# Reshaping a nanobody against translation initiation factor IF-1

The target was bacterial translation initiation factor IF-1.

Target sequence: MELDGEVVEALRNGYFRIALDGGHETLGYTAGKMRRYRIRIFPGDRVKIELSPYDLNRGRIVYRYK

Starting nanobody, numbered sequentially like the target: QVQLVESGGGLVQAGGSLRLSCAASGFPLSKGSNYWYRQAPGKEREWVAAILKSGDRTRYADSVKGRFTISRDNAKNTVYLQMNSLKPEDTAVYYCNVIEITKDPIVYNYWGQGTQVTVSA

Modelled complex:
Amino acid sequence: MELDGEVVEALRNGYFRIALDGGHETLGYTAGKMRRYRIRIFPGDRVKIELSPYDLNRGRIVYRYK
Amino acid sequence: QVQLVESGGGLVQAGGSLRLSCAASGFPLSKGSNYWYRQAPGKEREWVAAILKSGDRTRYADSVKGRFTISRDNAKNTVYLQMNSLKPEDTAVYYCNVIEITKDPIVYNYWGQGTQVTVSA
Repeated sequence: MELDGEVVEALRNGYFRIALDGGHETLGYTAGKMRRYRIRIFPGDRVKIELSPYDLNRGRIVYRYK
Repeated sequence: QVQLVESGGGLVQAGGSLRLSCAASGFPLSKGSNYWYRQAPGKEREWVAAILKSGDRTRYADSVKGRFTISRDNAKNTVYLQMNSLKPEDTAVYYCNVIEITKDPIVYNYWGQGTQVTVSA
């Protein structure tokens, strides 16, 4: 399941606090591809999050919008 | 030990106003982001409003924009929902929700028991 949101805070160990557009917050981490291409994530960035059906409190950041 | 207790619900005529309160114990509300949800009979619970951890960012569902206002009083450890221009469609049980995501990270997710709001035509 993919949702859009905003990065609110950078956390330890490569995690981010993400405010989803539906009002919820979730934990985000960057996809391996994004790390390989050195795509940096900062507070205020708009991102696309892939949520696990097994843990809706965690999501993989798969895209950073301009 | 964490408790969220909603209050301020009741019966009100269409066009009227209510203010809901969510008082917290065992947890400073300023450590998390605070939400209001509602659930009408036979419907799924839906998000209504949010006030983020910083306290200066608020967000609203389209159905309530311009009519509802979320606020937080950190000294009273209480979140409010001011509901103006109420409509019969606003009839629901309203729930307070708090989510804290720590720097570790750890996710804490707390819910209140709900308060009934009934808007008569």

Every structure and every effect on binding described here came from computational prediction, and none was measured.

## CDR3 and the target's strands

The first step was I99Q, in the binder's CDR3. All told, the variant was predicted to bind more strongly, and it became the best design so far. The starting nanobody had no reliable placement on the target. Q99 lay against target H24 and E25, hydrogen bonding to H24 and to the backbone of E25. Its amide could make bonds that an isoleucine side chain cannot, which plausibly helped settle the pose.

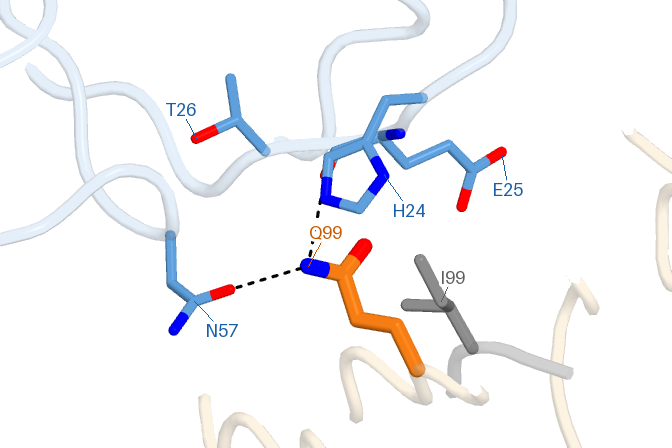
I99Q near target H24, E25, T26 and N57, with the old side chain gray, the new one orange and target residues blue. Throughout, dashed lines are the polar contacts of just the one model drawn; a bond that most other predictions lack is treated as absent in the text.

Next came P105N, also in CDR3. Against the best design so far, the predicted advantage lay heavily with the existing design. P105 had nestled against target L11, Y15 and L27, whereas the variant could not be placed with confidence. Asparagine removed both a nonpolar surface and a ring that restrains the backbone, and either loss could have mattered.

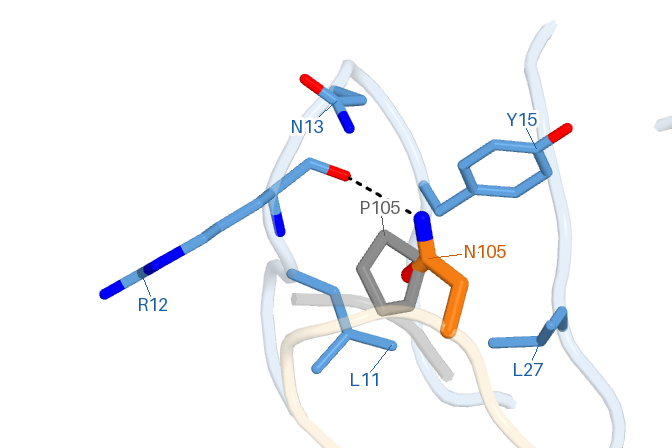
P105N beside target L11, Y15 and L27.

As for N97Q, at the base of CDR3, the binder was expected to bind about as well as before, and N97 stayed. Asparagine had only grazed target H24, and the longer glutamine found no lasting partner. Elsewhere, binder L52 met target E25, while binder K53 came near the similarly charged target R17.

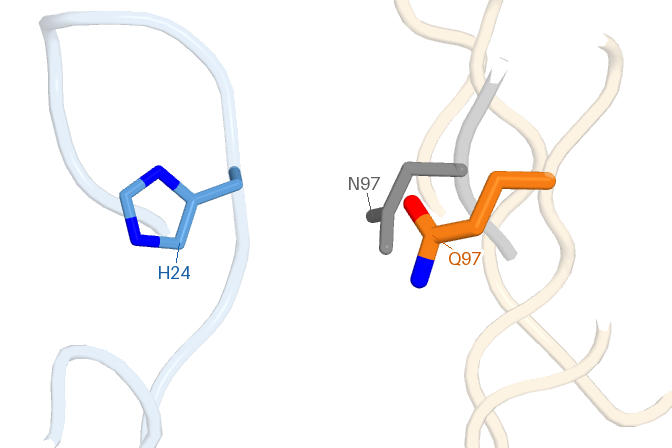
N97Q near target H24.

N97H followed. All told, its predicted binding was essentially unchanged, and it too was set aside. Histidine made no consistent contact either, suggesting that position 97 contributed little directly. Binder K53 came to rest against target R17, and binder Q99 let go of target H24, apparently without net cost.

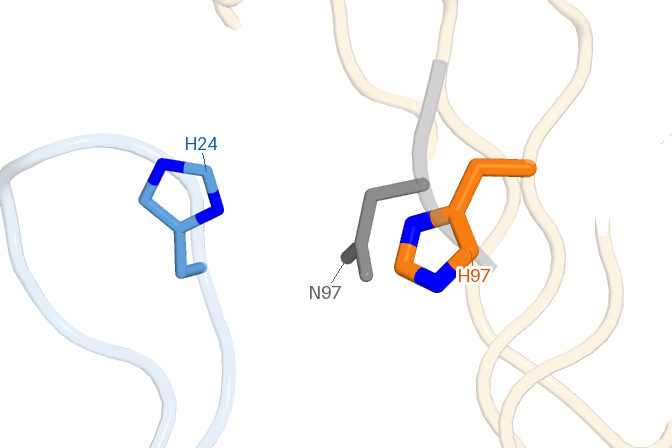
N97H near target H24.

## Contacts across the loops

The next step was S33A+Y35R+L52F+P105D. In predicted binding, the best design so far held a large advantage and was retained. In CDR1, S33 had brushed target E25, while Y35 had lain against target G23 and H24 and hydrogen bonded to the backbones of G23 and E25. L52, in CDR2, had skimmed target G23. The variant had no dependable pose. Replacing the Y35 ring and putting a charge beside the nonpolar partners of P105 were both plausible liabilities, but their effects could not be separated.

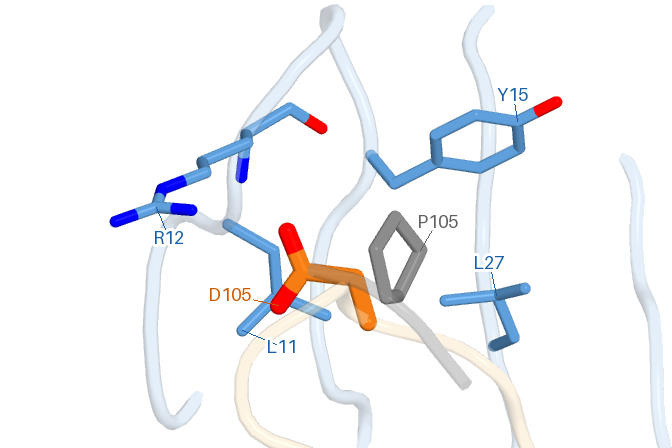
P105D near target L11, Y15 and L27, with the variant superimposed on the earlier design's pose.

As for S33R+N97A+V107N+N109I, modelled binding ended up far worse, and the set was dropped. S33 and N97 had made only glancing contacts. Farther along CDR3, V107 had leaned on target L27 and N57, and N109 had hydrogen bonded to that same N57. The substitutions swapped the polar and nonpolar characters of positions 107 and 109 and added bulk at 33. Any of these might explain why no convincing complex emerged.

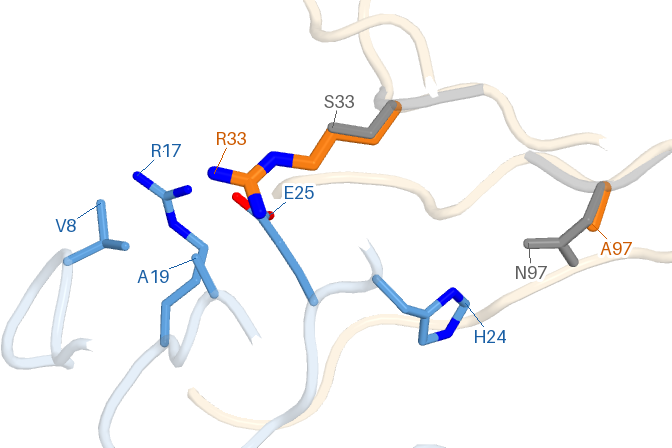
S33R and N97A near target R17, H24 and E25, with the variant overlaid on the earlier design's pose.

Q99R+K103D changed two CDR3 residues. All told, this variant was predicted to bind much more weakly and was discarded. Q99 had been bonded to target H24 and E25, and K103 had formed a salt bridge with target E9 and a backbone-to-backbone hydrogen bond with target R12. The new pose was too uncertain to read. Aspartate might have repelled E9, or arginine might have fitted poorly in the glutamine's place.

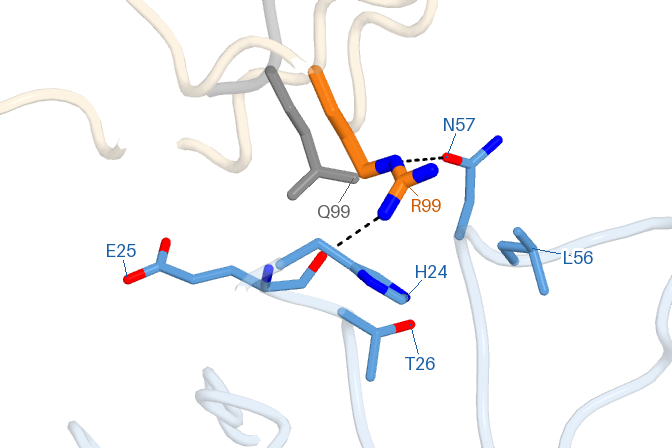
Q99R among target H24, E25, T26 and N57.

K103H was then compared with the best design so far, and the prediction was roughly a tie, so lysine remained. Histidine gave up the salt bridge to target E9 but rested against target L11 and R12, keeping the backbone bond to R12. The salt bridge thus seemed replaceable, perhaps because the new packing made up for it.

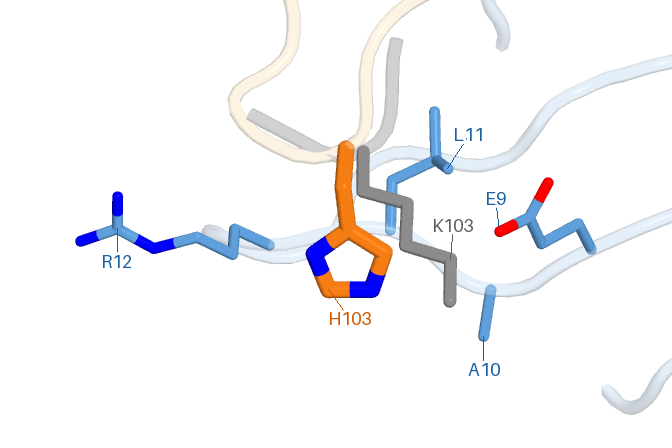
K103H beside target E9, L11 and R12.

## CDR2 and its neighboring loops

As for P28T+K53Y, the binder was predicted to bind better, and both substitutions were carried forward. Position 28, in CDR1, stayed clear of the target. In CDR2, K53 had lacked a stable partner, whereas Y53 lay against target R17. An aromatic ring can pair well with arginine where lysine risks repulsion, a plausible explanation, although K53Y was not tested alone. Binder W47 also gained contact with target H24, and binder L52 with H24 and E25. Meanwhile, Q99 released target H24 and Y35 lost its packing against target G23.

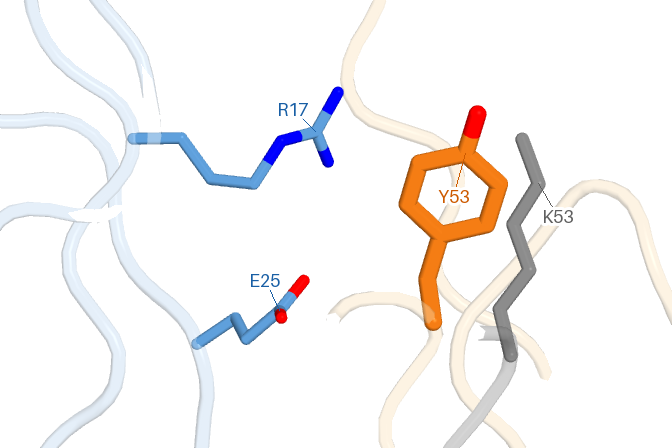
K53Y near target R17 and E25.

E100R+D104Q came next, in CDR3. All told, the variant was expected to bind more weakly and was not kept. Neither residue at position 100 engaged the target consistently. Q104 preserved a hydrogen bond from its backbone to target N13 but lost the salt bridge that D104 had made with target R12. Binder W47 and L52 also withdrew from target H24, and binder S54 from target V8, though Y35 regained target G23. Both substitutions made the loop more positive, and neither could be singled out.

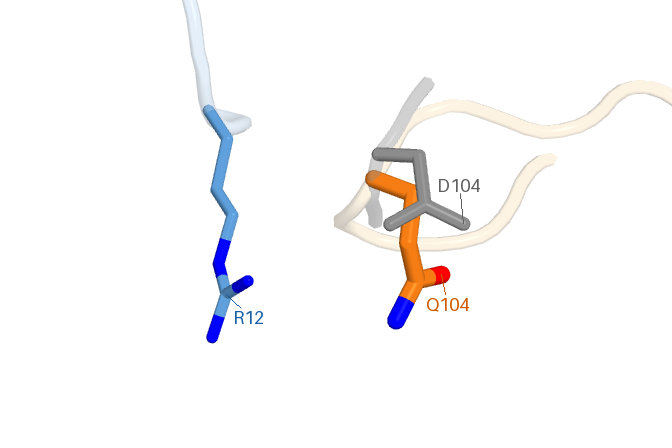
D104Q near target R12.

With R59K+E100R set against the best design so far, the predicted advantage went to the existing design, which stayed. In CDR2, R59 had lain against target G23 and hydrogen bonded to the backbones of target L20 and D21. Lysine kept the charge but none of these contacts, perhaps because it lacks arginine's broad array of hydrogen bond donors. R100 again found no partner. Binder Y35 lost its bond to target E25, and W47 and L52 left target H24. Two weaker variants now shared E100R, casting suspicion on it without isolating it.

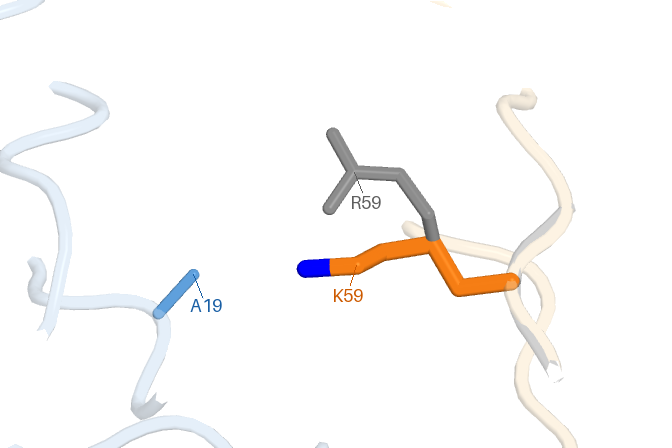
R59K near target A19, with the old binder superimposed on the new pose.

As for G55N, in CDR2, predicted binding improved, making this the best design so far. The contacts did not explain why: neither residue touched the target steadily, and binder R57 even lost a salt bridge with target E6. An effect on loop shape was one possibility.

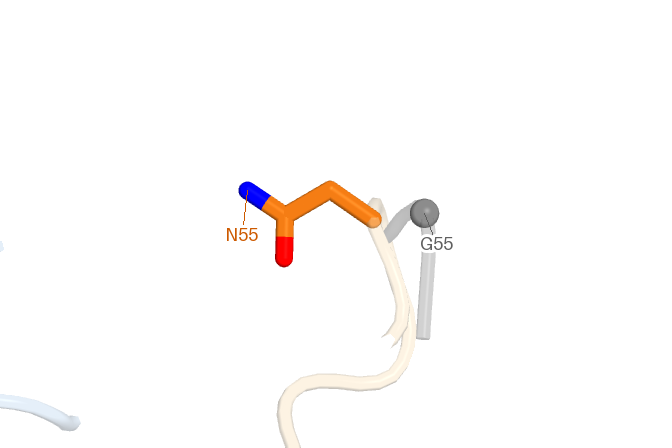
G55N, with no target residue close enough to be drawn.

## Around the target's R17, H24 and L27

Y35N+L52F+Y53L+I101H spanned all three loops. All told, it was predicted to bind far more weakly and was dropped. Y35 and L52 had both engaged target H24 and E25, and Y53 had covered target R17. I101, in CDR3, had pressed against target R17 and T26 while its backbone hydrogen bonded to R17. The variant yielded no trustworthy pose. With two tyrosine rings removed and two aliphatic side chains reshaped, the cause could not be assigned.

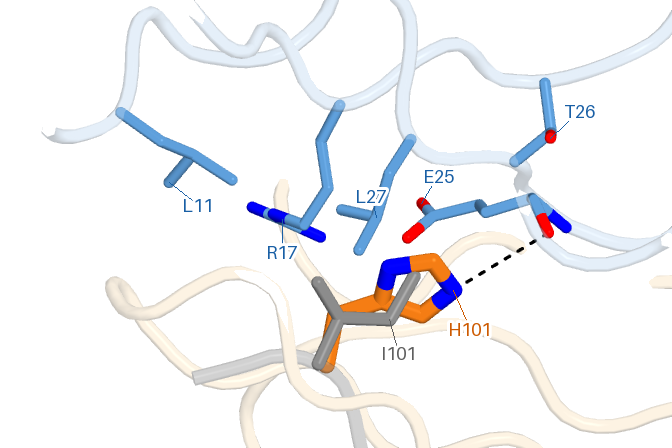
I101H among target L11, R17, T26 and L27.

P105M returned to CDR3. Predicted binding strongly favored the best design so far, so proline stayed. P105 had sat against target Y15 and L27, and with methionine the binder's placement became uncertain. Since polar asparagine and nonpolar methionine had each fared badly alone, this site probably needed proline's compact shape or rigid backbone, beyond simple hydrophobicity.

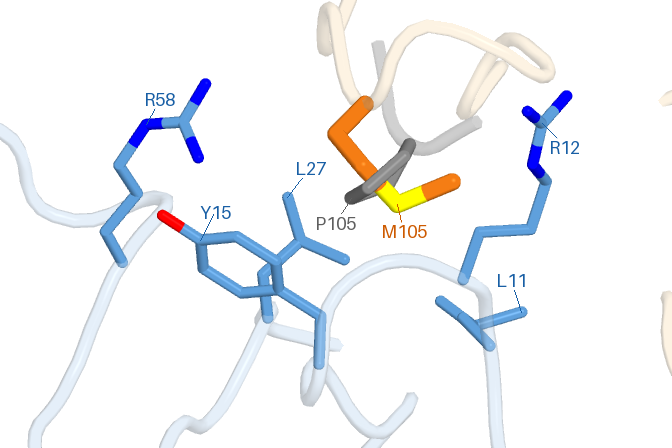
P105M beside target L11, Y15 and L27.

As for A50D, in CDR2, the binder was expected to bind far worse, and alanine was kept. Both residues only just reached target G23. However, binder W47 and L52 lost target H24, and S54 lost target V8. New contacts from binder R57, R59 and Q99 to target E6, L20 and E25, respectively, did not compensate. A larger, charged side chain may have disturbed the fit around target G23 and H24.

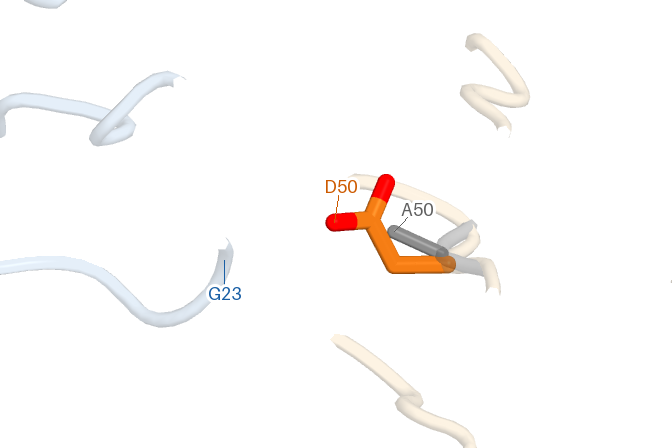
A50D near target G23, with the old binder overlaid on the new pose.

D56G+R57T+D104Q+I106T altered CDR2 and CDR3. All told, the variant was predicted to bind more strongly, and all four substitutions were adopted. Binder positions 56, 57 and 106 had no persistent target contact before or after, and position 104 kept its backbone bond to target N13, so the contacts left the gain unexplained. D104 had already lost its salt bridge with target R12 in this background, which may have made glutamine easier to accept than earlier.

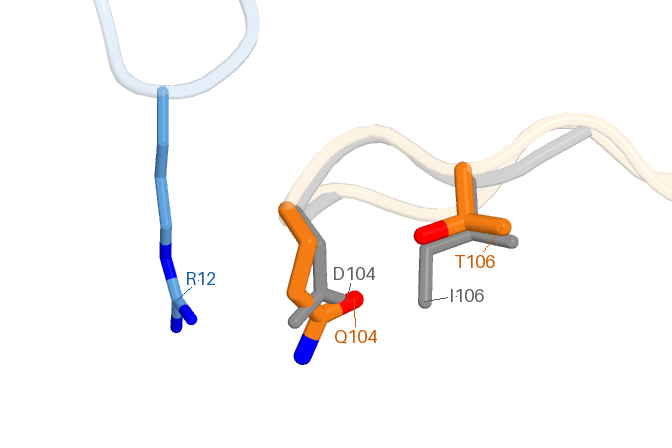
D104Q and I106T near target R12.

A50N+S54N+P105L+N109F was then weighed against the best design so far, which kept its place by a large predicted margin. The variant shifted on the target. N50 lost alanine's light touch with target G23. N54 contacted target V8 and bonded to its backbone but gave up serine's hydrogen bonds to target E25. L105 reached target L11 as well as Y15 and L27, while F109 traded a hydrogen bond to target N57 for contact with target H24. Binder Y35 and framework Y37 lost their hold on H24, though S33 gained a bond to target R17. The new contacts apparently did not offset the rearrangement, and no single substitution could be blamed.

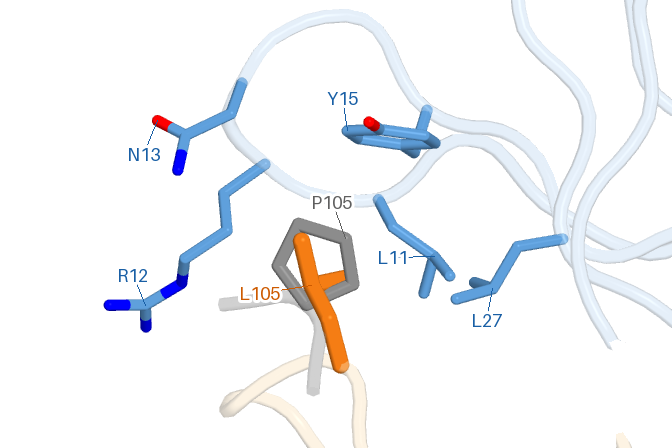
P105L beside target L11, Y15 and L27.

## The resulting interface

The best design overall carried P28T+K53Y+G55N+D56G+R57T+I99Q+D104Q+I106T. It was predicted to bind far better than the starting nanobody, with moderate confidence in the modelled interface.

Its sequence was: QVQLVESGGGLVQAGGSLRLSCAASGFTLSKGSNYWYRQAPGKEREWVAAILYSNGTTRYADSVKGRFTISRDNAKNTVYLQMNSLKPEDTAVYYCNVQEITKQPTVYNYWGQGTQVTVSA

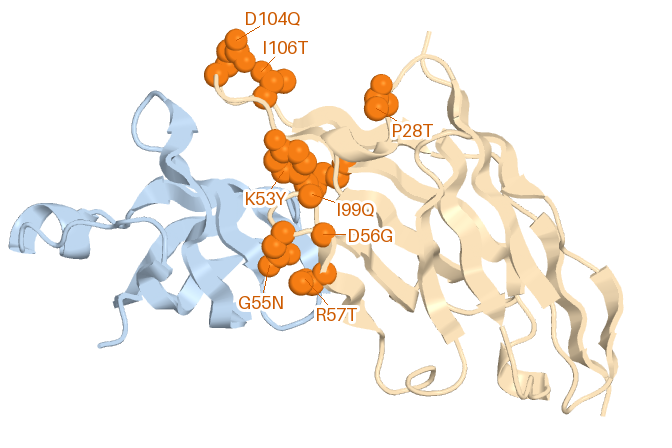
The whole final complex, with the target pale blue, the binder pale orange and side chains that differ from the start as orange spheres.

The predictions favored surrounding the target's G22 to E25 stretch with aromatic, aliphatic and hydrogen bonding side chains. Binder Y35, Y37, W47 and L52 gathered around target H24, while S33 and S54 bonded to target E25 and R59 reached the backbones of target L20 and D21. Glutamine was preferred to isoleucine at binder position 99, where it finally bonded to the target's E25 backbone and N57.

Target R17 was met by aromatic Y53 and aliphatic I101. Target Y15 and L27 called for proline at binder position 105, with nonpolar V107 alongside and the N109 amide bonding to target N57. Near target R12 and N13, binder positions 103 and 104 held on through backbone bonds and allowed some side chain variation.

The clearest things to avoid, by these predictions, were replacing P105 and putting aspartate in place of the small A50. Combinations that removed Y35, R59 or N109, or introduced E100R, were also disfavored, though their individual effects remained unresolved.